# A minibinder against an EthD domain-containing protein

The target was an EthD domain-containing protein from Sphingomonadales.

Target sequence: MIKHFFLISKKPHVSAAEFRDYYETRHAPLIKRLLPMFAHYERHYLDRSQSRIDATQDDPGFDVITEIHFASQSDYDAFLARLSDPAVIAEIRADEANFLISEATRSLRIDSSS

Starting minibinder: DDDDDDERRFAEAVDHVAYFFSRFGGFLPSAKSREDLIRFVARNFYKLSDSQVERLVDYFRRQ

Folding the sequences together gives this model.
């Protein structure tokens, strides 16, 4: 199992509610269509009001953790090949421009223990 | 005419690779893997000549 997290920031003028709504109803369905090889695809939105950020910690500087898994190296390689296609990249890039700051995204390979 | 088209495709390839690295660069952990991707994109999707492919590799190596 290959696991990656994206730490993604909303555009400043987009509210947290608008960001979540757009991601869930527009962007996630688009990503599932263009990149069908995920074994798992989940968005974890920060709950700032319940996280005591102002009381005990600084703001983490992102709005959502997007978690993706690949069941095999073969699926991971297919994912990279799809992302290399200009038509796929163009659709993703155009949709991101509506709600998130692509340049602020951090991508993290995850080594899990259980 | 052919030269202008080659420079247009080169500029488009630069933009594509720059976006890919900024957004998805975490999937490419080594210099070799990044350069392999550059060559793959340049040849397969932008039909750059061999000299333009190496020019594109050099461009990102100097970044």
């Amino acid at each position: 199992m290959i696991k990656h997290f994206f730490l993604i920031s909303k555009k400043p003028h987009v509210s947290a509610a608008e960001f979540r709504d757009y991601y869930e109803t527009r962007h996630a369905p688009l990503i599932k269509r263009l990149l069908p090889m995920f074994a798992h695809y989940e968005r974890h939105y920060l709950d700032r009001s319940q996280s005591r950020i102002d009381a005990t910690q600084d703001d983490p500087g992102f709005d959502v953790i997007t978690e993706i898994h690949f069941a095999s190296q073969s699926d991971y390689d297919a994912f990279l090949a799809r992302l290399s296609d200009p038509a796929v990249i163009a659709e993703i890039r155009a949709d991101e421009a509506n709600f998130l700051i692509s340049e602020a995204t951090r991508s993290l390979r995850i080594d899990s223990s259980s | 005419d052919d030269d202008d088209d080659d420079e247009r495709r080169f500029a488009e390839a630069v933009d594509h690779v720059a976006y890919f690295f900024s957004r998805f660069g975490g999937f490419l952990p080594s210099a070799k893997s990044r350069e392999d991707l550059i060559r793959f994109v340049a040849r397969n999707f932008y039909k750059l000549s061999d000299s333009q492919v190496e020019r594109l590799v050099d461009y990102f190596r100097r970044q």

All structures were computed, as was each verdict on whether a swap raised, lowered or preserved binding; nothing was measured.

## Helix 1 and the amino terminus

The starting design served as the reference, the best design so far. The first variant had aspartate in place of binder Tyr19, which had packed on target Ile89 and Arg93 and hydrogen-bonded to Glu96. The swap was predicted to weaken affinity. No reliable pose emerged. Aspartate probably lacked the reach and nonpolar surface of the ring, and its charge may have been unwelcome near Glu96.

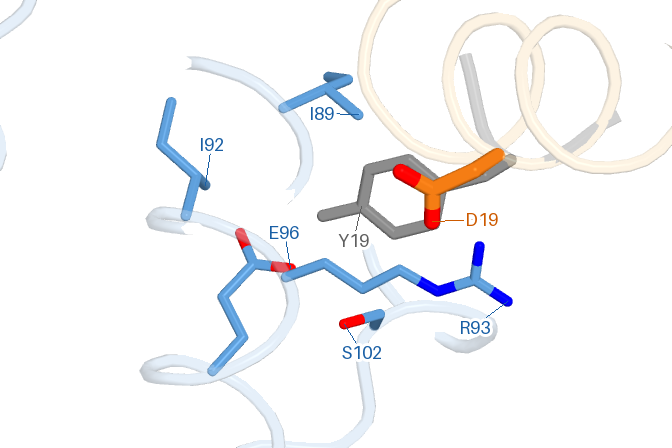
Aspartate in place of Tyr19, laid onto the reference pose near target Ile89, Arg93 and Glu96, with the old side chain gray, the new one orange and target residues blue. These views use one predicted model apiece and draw its polar contacts as dashes; the text counts only contacts that most of the models share.

Next came glycine in place of binder Asp1, a loop residue with no lasting hold on the target. Here, predicted binding stayed about where it was. Glycine made no steady contact either, which suggested that this end contributed little. The reference kept its aspartate.

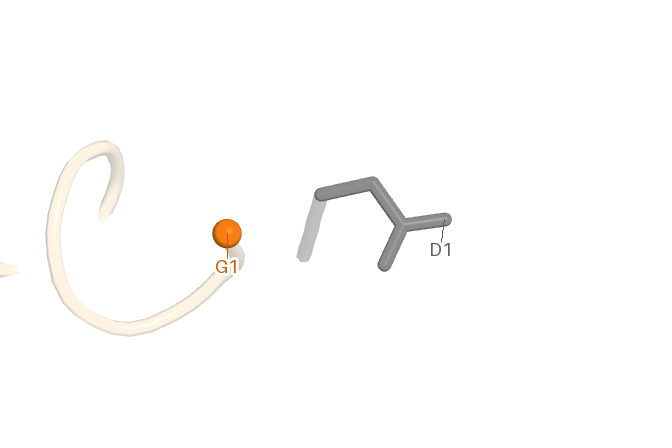
Glycine in place of Asp1, with no target residue near enough to be drawn.

Arginine was tried in place of binder His16, which had rested against target Ser84 and Pro86. This variant was expected to bind less tightly than the reference. Its placement on the target was uncertain. A long, flexible, charged side chain may have been a poor substitute for a compact ring lying against proline.

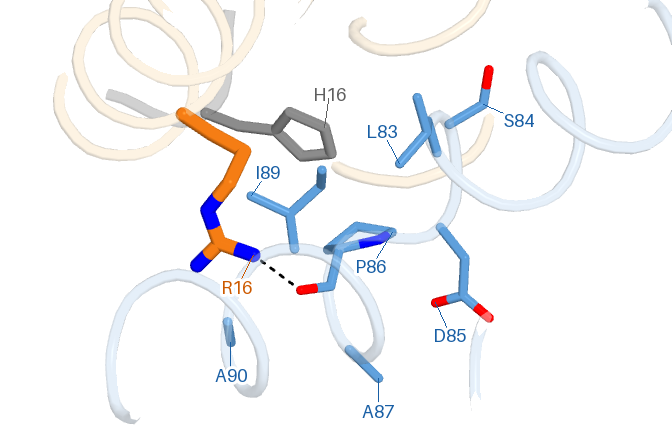
Arginine in place of His16, near target Ser84, Pro86 and Ile89.

Another variant had glutamine in place of binder Phe24, whose ring had packed on target Phe6, Leu83 and Ile89. The swap left a much weaker predicted binder. The complex could not be modelled with confidence. All three partners were hydrophobic, so an amide would probably have given up hydrogen bonds to water and found few replacements.

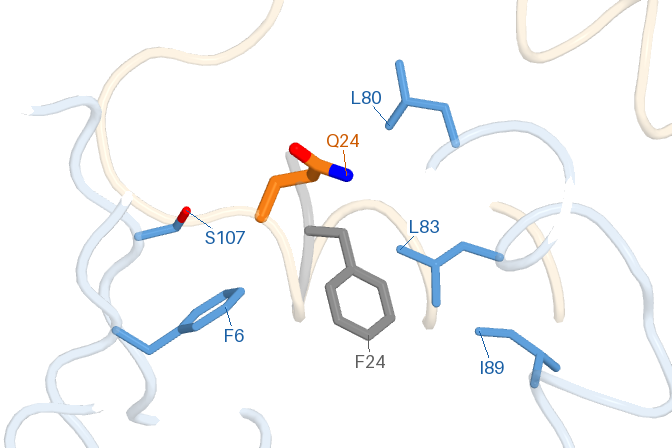
Glutamine in place of Phe24, laid onto the reference pose near target Phe6, Leu83 and Ile89.

Proline then went in place of binder His16, the neighbor of target Ser84 and Pro86. After this swap, computed affinity was far lower. There was no dependable pose. Proline lacks the backbone amide hydrogen that a helix needs, so besides removing the histidine ring it may have distorted helix 1. That would explain why it fared worse than arginine.

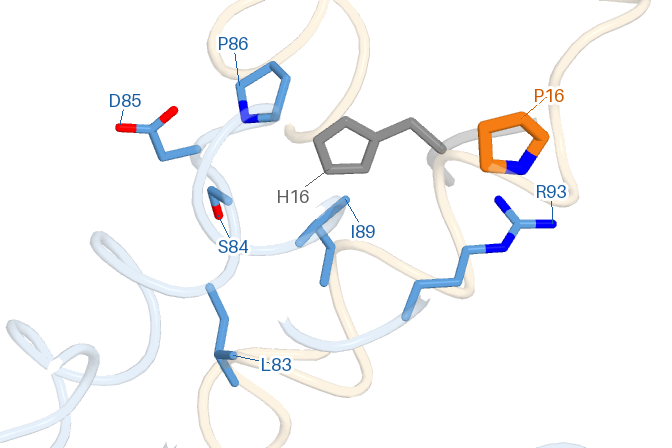
Proline in place of His16, laid onto the reference pose near target Ser84, Pro86 and Ile89.

## Helix 2 and the aromatic residues of helix 1

On helix 2, leucine was put in place of binder Phe45, which had lain across target Ser84, Asp85 and Pro86. The swap lowered predicted affinity. No trustworthy pose was found. Since leucine is also hydrophobic, the likely loss was the broad, flat face of the ring, a shape that packs well on proline.

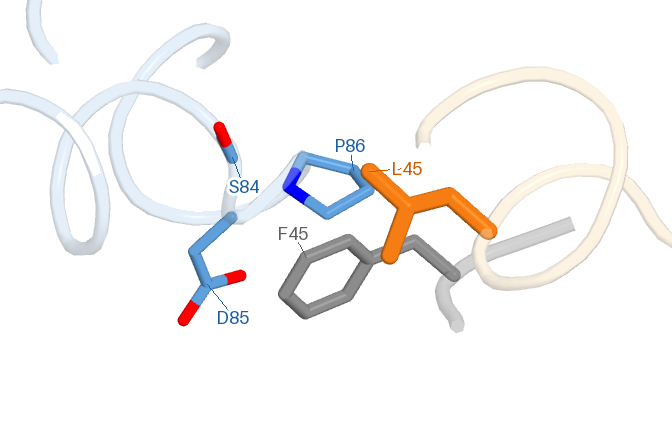
Leucine in place of Phe45, near target Ser84, Asp85 and Pro86.

A further variant carried methionine in place of binder Leu37, which had only grazed target Ser84. In this case, modelled binding was essentially unchanged. Methionine brushed Ser84 just as lightly, so a different aliphatic chain apparently offered nothing new. Leucine stayed in the reference.

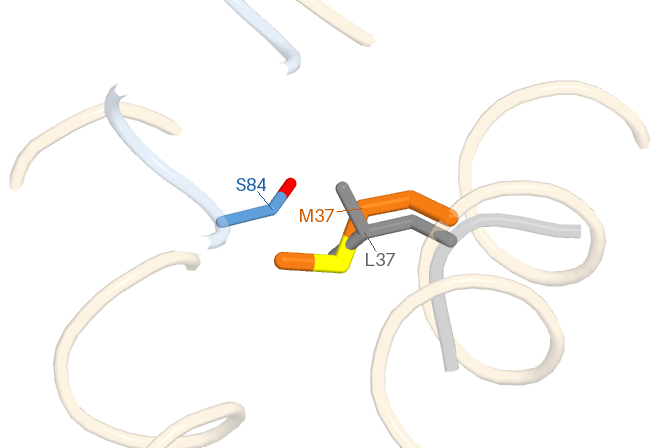
Methionine in place of Leu37, beside target Ser84.

Glycine was tried in place of binder Tyr19, the partner of target Ile89, Arg93 and Glu96. The variant was expected to hold the target less tightly than the reference. Its pose was unresolved. Glycine tends to loosen helices, but it also added no charge, which hinted that the missing tyrosine side chain was the problem it shared with aspartate.

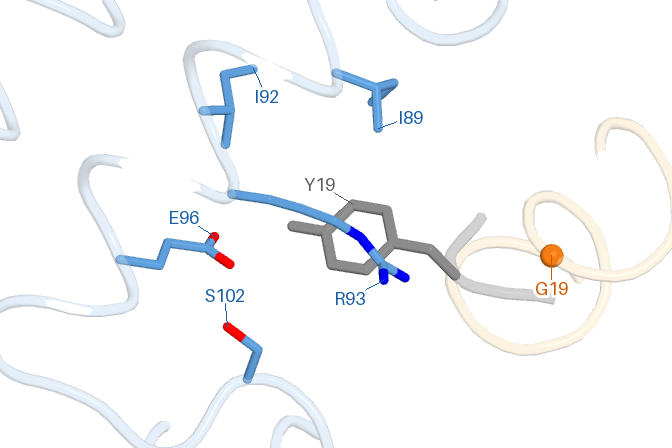
Glycine in place of Tyr19, near target Ile89, Arg93 and Glu96.

Histidine went in place of binder Phe24, which had sat among target Phe6, Leu83 and Ile89. This made for a far weaker binder in the prediction. No convincing pose was obtained. Histidine retained an aromatic ring, but a smaller, polar one. Together with glutamine, it suggested that the patch needed nonpolar bulk.

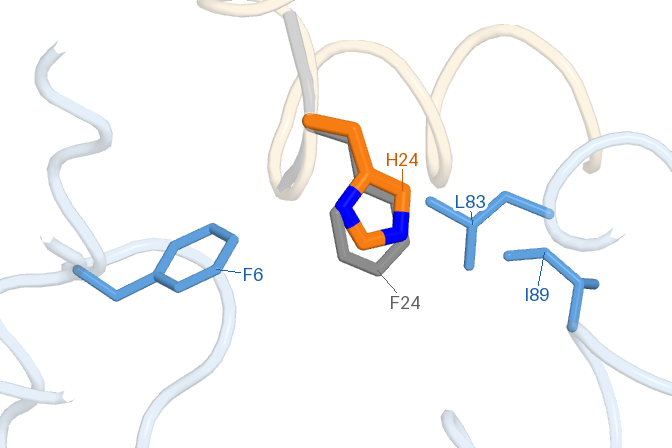
Histidine in place of Phe24, laid onto the reference pose near target Phe6, Leu83 and Ile89.

Threonine in place of binder Tyr19 again altered the residue that had spanned target Ile89, Arg93 and Glu96. Afterward, predicted affinity was lower. The pose was again in doubt. Threonine had a hydroxyl, but probably held it too near the backbone to reach Glu96. Every replacement tried here was much smaller than tyrosine, so the value of the ring could not be separated from that of its hydroxyl.

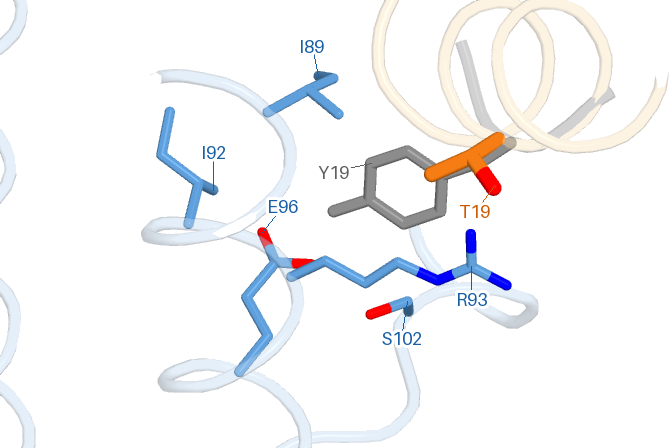
Threonine in place of Tyr19, laid onto the reference pose near target Ile89, Arg93 and Glu96.

## Around target Ser84 and the target's strands

The next swap was tyrosine in place of binder Leu37, which had made only glancing contact with target Ser84. It greatly improved predicted affinity, and this variant became the reference. Tyr37 packed on Ser84 and hydrogen-bonded to the backbone of target Leu83. A rigid ring tipped with a hydroxyl seemed to bridge a gap that neither leucine nor methionine had closed.

Contacts also shifted along helix 1. Binder His16 gained packing on target Ile89, binder Arg23 on target Phe6, and binder Phe27 on target Phe70, while binder Phe24 lost touch with target Ile89. Some of the benefit may have come from this reseating.

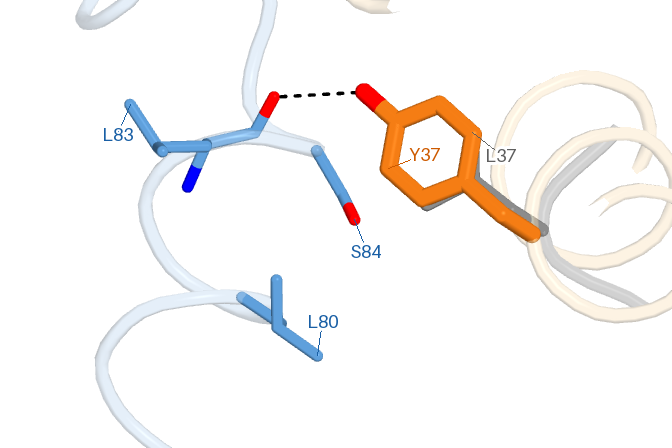
Tyrosine in place of Leu37, near target Leu80, Leu83 and Ser84.

With Tyr37 retained, serine was put in place of binder Gly26, which had scarcely reached the target's strand residues His4 and Ser107. Predicted binding got better, and the swap was carried into the reference. Ser26 hydrogen-bonded to target His4 and Ser107 and to the backbone of Leu108, and packed on the latter two. The backbones of binder Gly25 and Ser26 also bonded to target Ser107.

Elsewhere, binder Phe20 picked up target Leu80, while binder Arg23 stopped packing on target Glu96 and Ser102 but kept its salt bridge to Glu96. A small hydroxyl side chain probably suited this site because it could satisfy several polar groups without demanding much room.

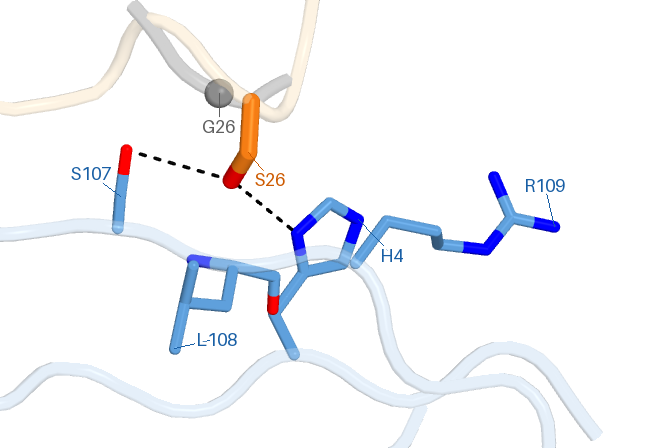
Serine in place of Gly26, near target His4, Ser107 and Leu108.

Glutamate was then tried in place of binder Asn44, a helix 2 residue with no consistent target contact. The variant was expected to bind about as well as the reference, and was not adopted. Glu44 found no steady partner either, so its charge presumably stayed in solvent.

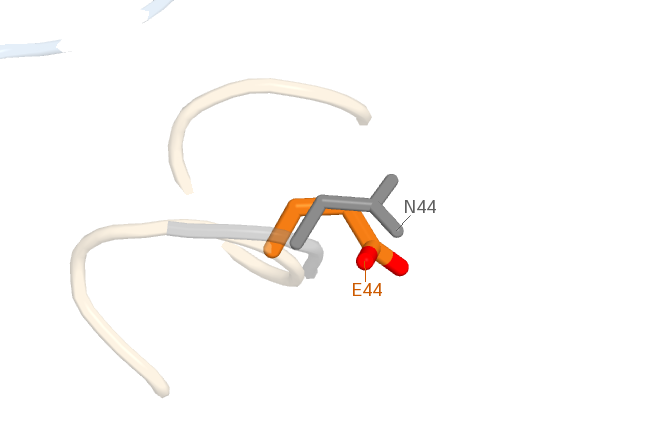
Glutamate in place of Asn44, with no target residue within drawing range.

Another variant had tyrosine in place of binder Phe27. That ring had nestled among target His4, Phe6, Ile68, Phe70, Tyr76, Phe79 and Leu80, with a backbone hydrogen bond to Tyr76. The swap left a much weaker predicted binder. Tyr27 kept these contacts except for Ile68, and its hydroxyl gained no hydrogen bond to the target. The likely cost was burying an unpaired polar group in a snug, largely hydrophobic pocket, in contrast to the hydroxyl of binder Tyr37, which had a partner.

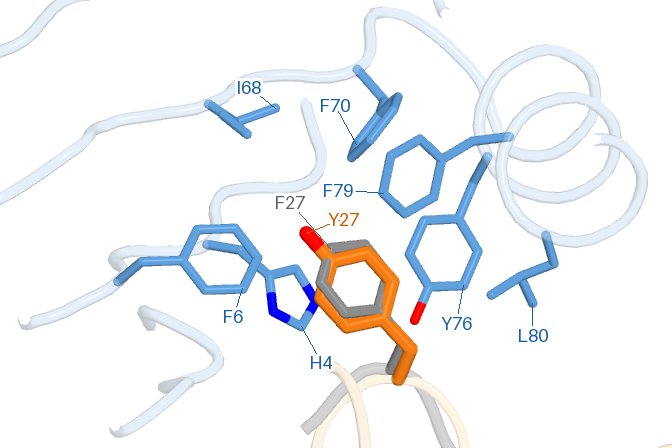
Tyrosine in place of Phe27, among target His4, Phe6, Ile68, Phe70, Tyr76, Phe79 and Leu80.

## Contacts at target Ser84, Pro86 and Glu96

Histidine went in place of binder Phe40, which had packed on target Ser84. After this swap, computed affinity was higher, and His40 joined Tyr37 and Ser26 in the reference. The histidine made only faint contact with Ser84, so the contacts did not explain the gain. A smaller, more polar ring may simply have been more comfortable at the edge of the interface.

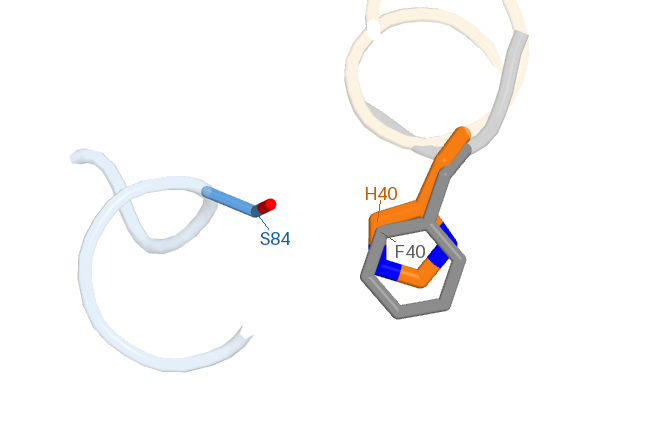
Histidine in place of Phe40, beside target Ser84.

Lysine was put in place of binder Phe45, which still covered target Ser84, Asp85 and Pro86. The swap was predicted to reduce affinity. Lys45 packed on Ser84 and Pro86 but lost Asp85, forming no salt bridge despite their opposite charges. As with leucine, the result suggested that this stretch favored a flat ring over a chain.

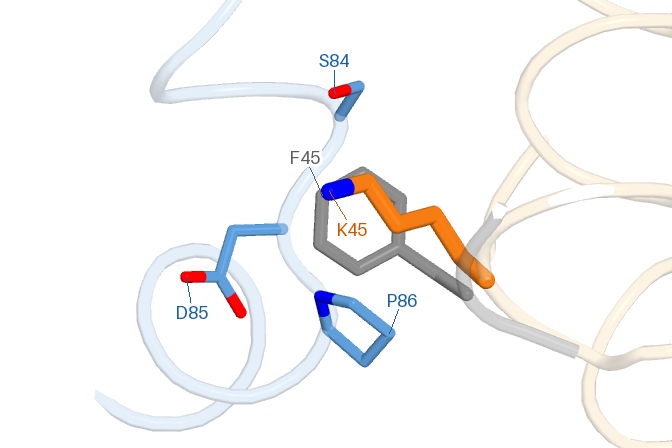
Lysine in place of Phe45, near target Ser84, Asp85 and Pro86.

Next was glutamine in place of binder Val41, which had also packed on target Ser84. Here, modelled binding got much worse. Gln41 traded that packing for a hydrogen bond to the Ser84 backbone. Binder Phe20 and Phe24 gained target Ile89, but binder His16 lost target Ser84, binder Phe20 lost target Leu80, and binder Ser26 lost its bond to the backbone of target Leu108. The longer side chain may have nudged the whole binder out of position, at a cost the new bond could not repay.

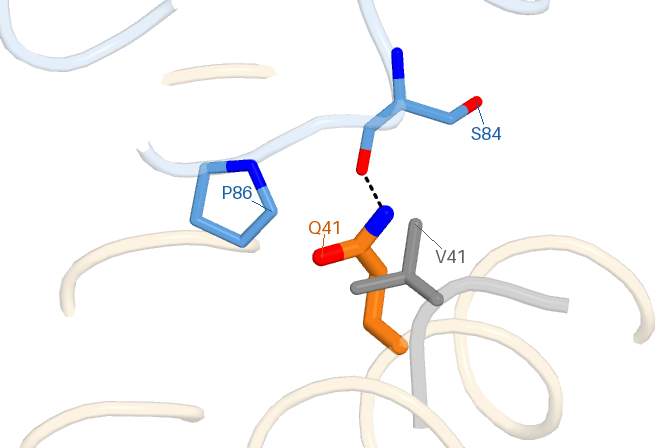
Glutamine in place of Val41, near target Ser84 and Pro86.

Lysine was tried in place of binder Arg23, which had formed a salt bridge with target Glu96 and packed on Thr105. This variant was expected to bind about as tightly as the reference, so arginine was retained. Lys23 preserved both interactions, added packing on Glu96, and made a backbone hydrogen bond to target Ser107. The additions brought no clear benefit, and either long, positive side chain seemed to serve.

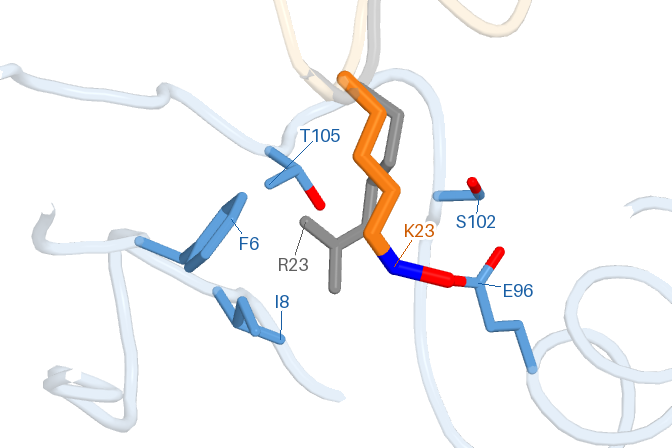
Lysine in place of Arg23, near target Phe6, Glu96, Ser102 and Thr105.

## The interface as a whole

The best design carried tyrosine in place of Leu37, serine in place of Gly26 and histidine in place of Phe40. Its interface was modelled with confidence, and its predicted binding was far better than that of the starting design.

Final minibinder: DDDDDDERRFAEAVDHVAYFFSRFGSFLPSAKSREDYIRHVARNFYKLSDSQVERLVDYFRRQ

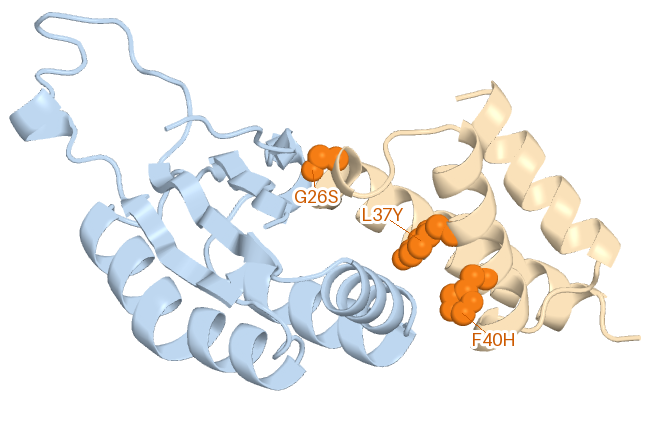
The final complex, with the target pale blue, the binder pale orange and the side chains that differ from the start shown as orange spheres.

The predictions favored a nonpolar core, with binder Phe27 in the pocket around target Phe6, Phe70 and Phe79, and binder Phe24 against target Phe6 and Leu83. Along the target's helices they favored rings: binder Tyr19 across Ile89, Arg93 and Glu96, and binder His16 and Phe45 against Ser84 and Pro86. Compact binder Val41 suited target Ser84, and nearby position 40 did better with histidine than with phenylalanine.

Hydroxyls were favored where they had partners, as with binder Tyr37 at the backbone of target Leu83 and binder Ser26 at target His4, Ser107 and Leu108. Binder position 23 accepted arginine or lysine opposite target Glu96, while positions 1 and 44 were indifferent to the swaps tried. The predictions argued against added polarity at binder positions 24 and 27, small residues at 19, arginine or proline at 16, non-aromatic chains at 45, and a longer polar side chain at 41, even one that made a new hydrogen bond.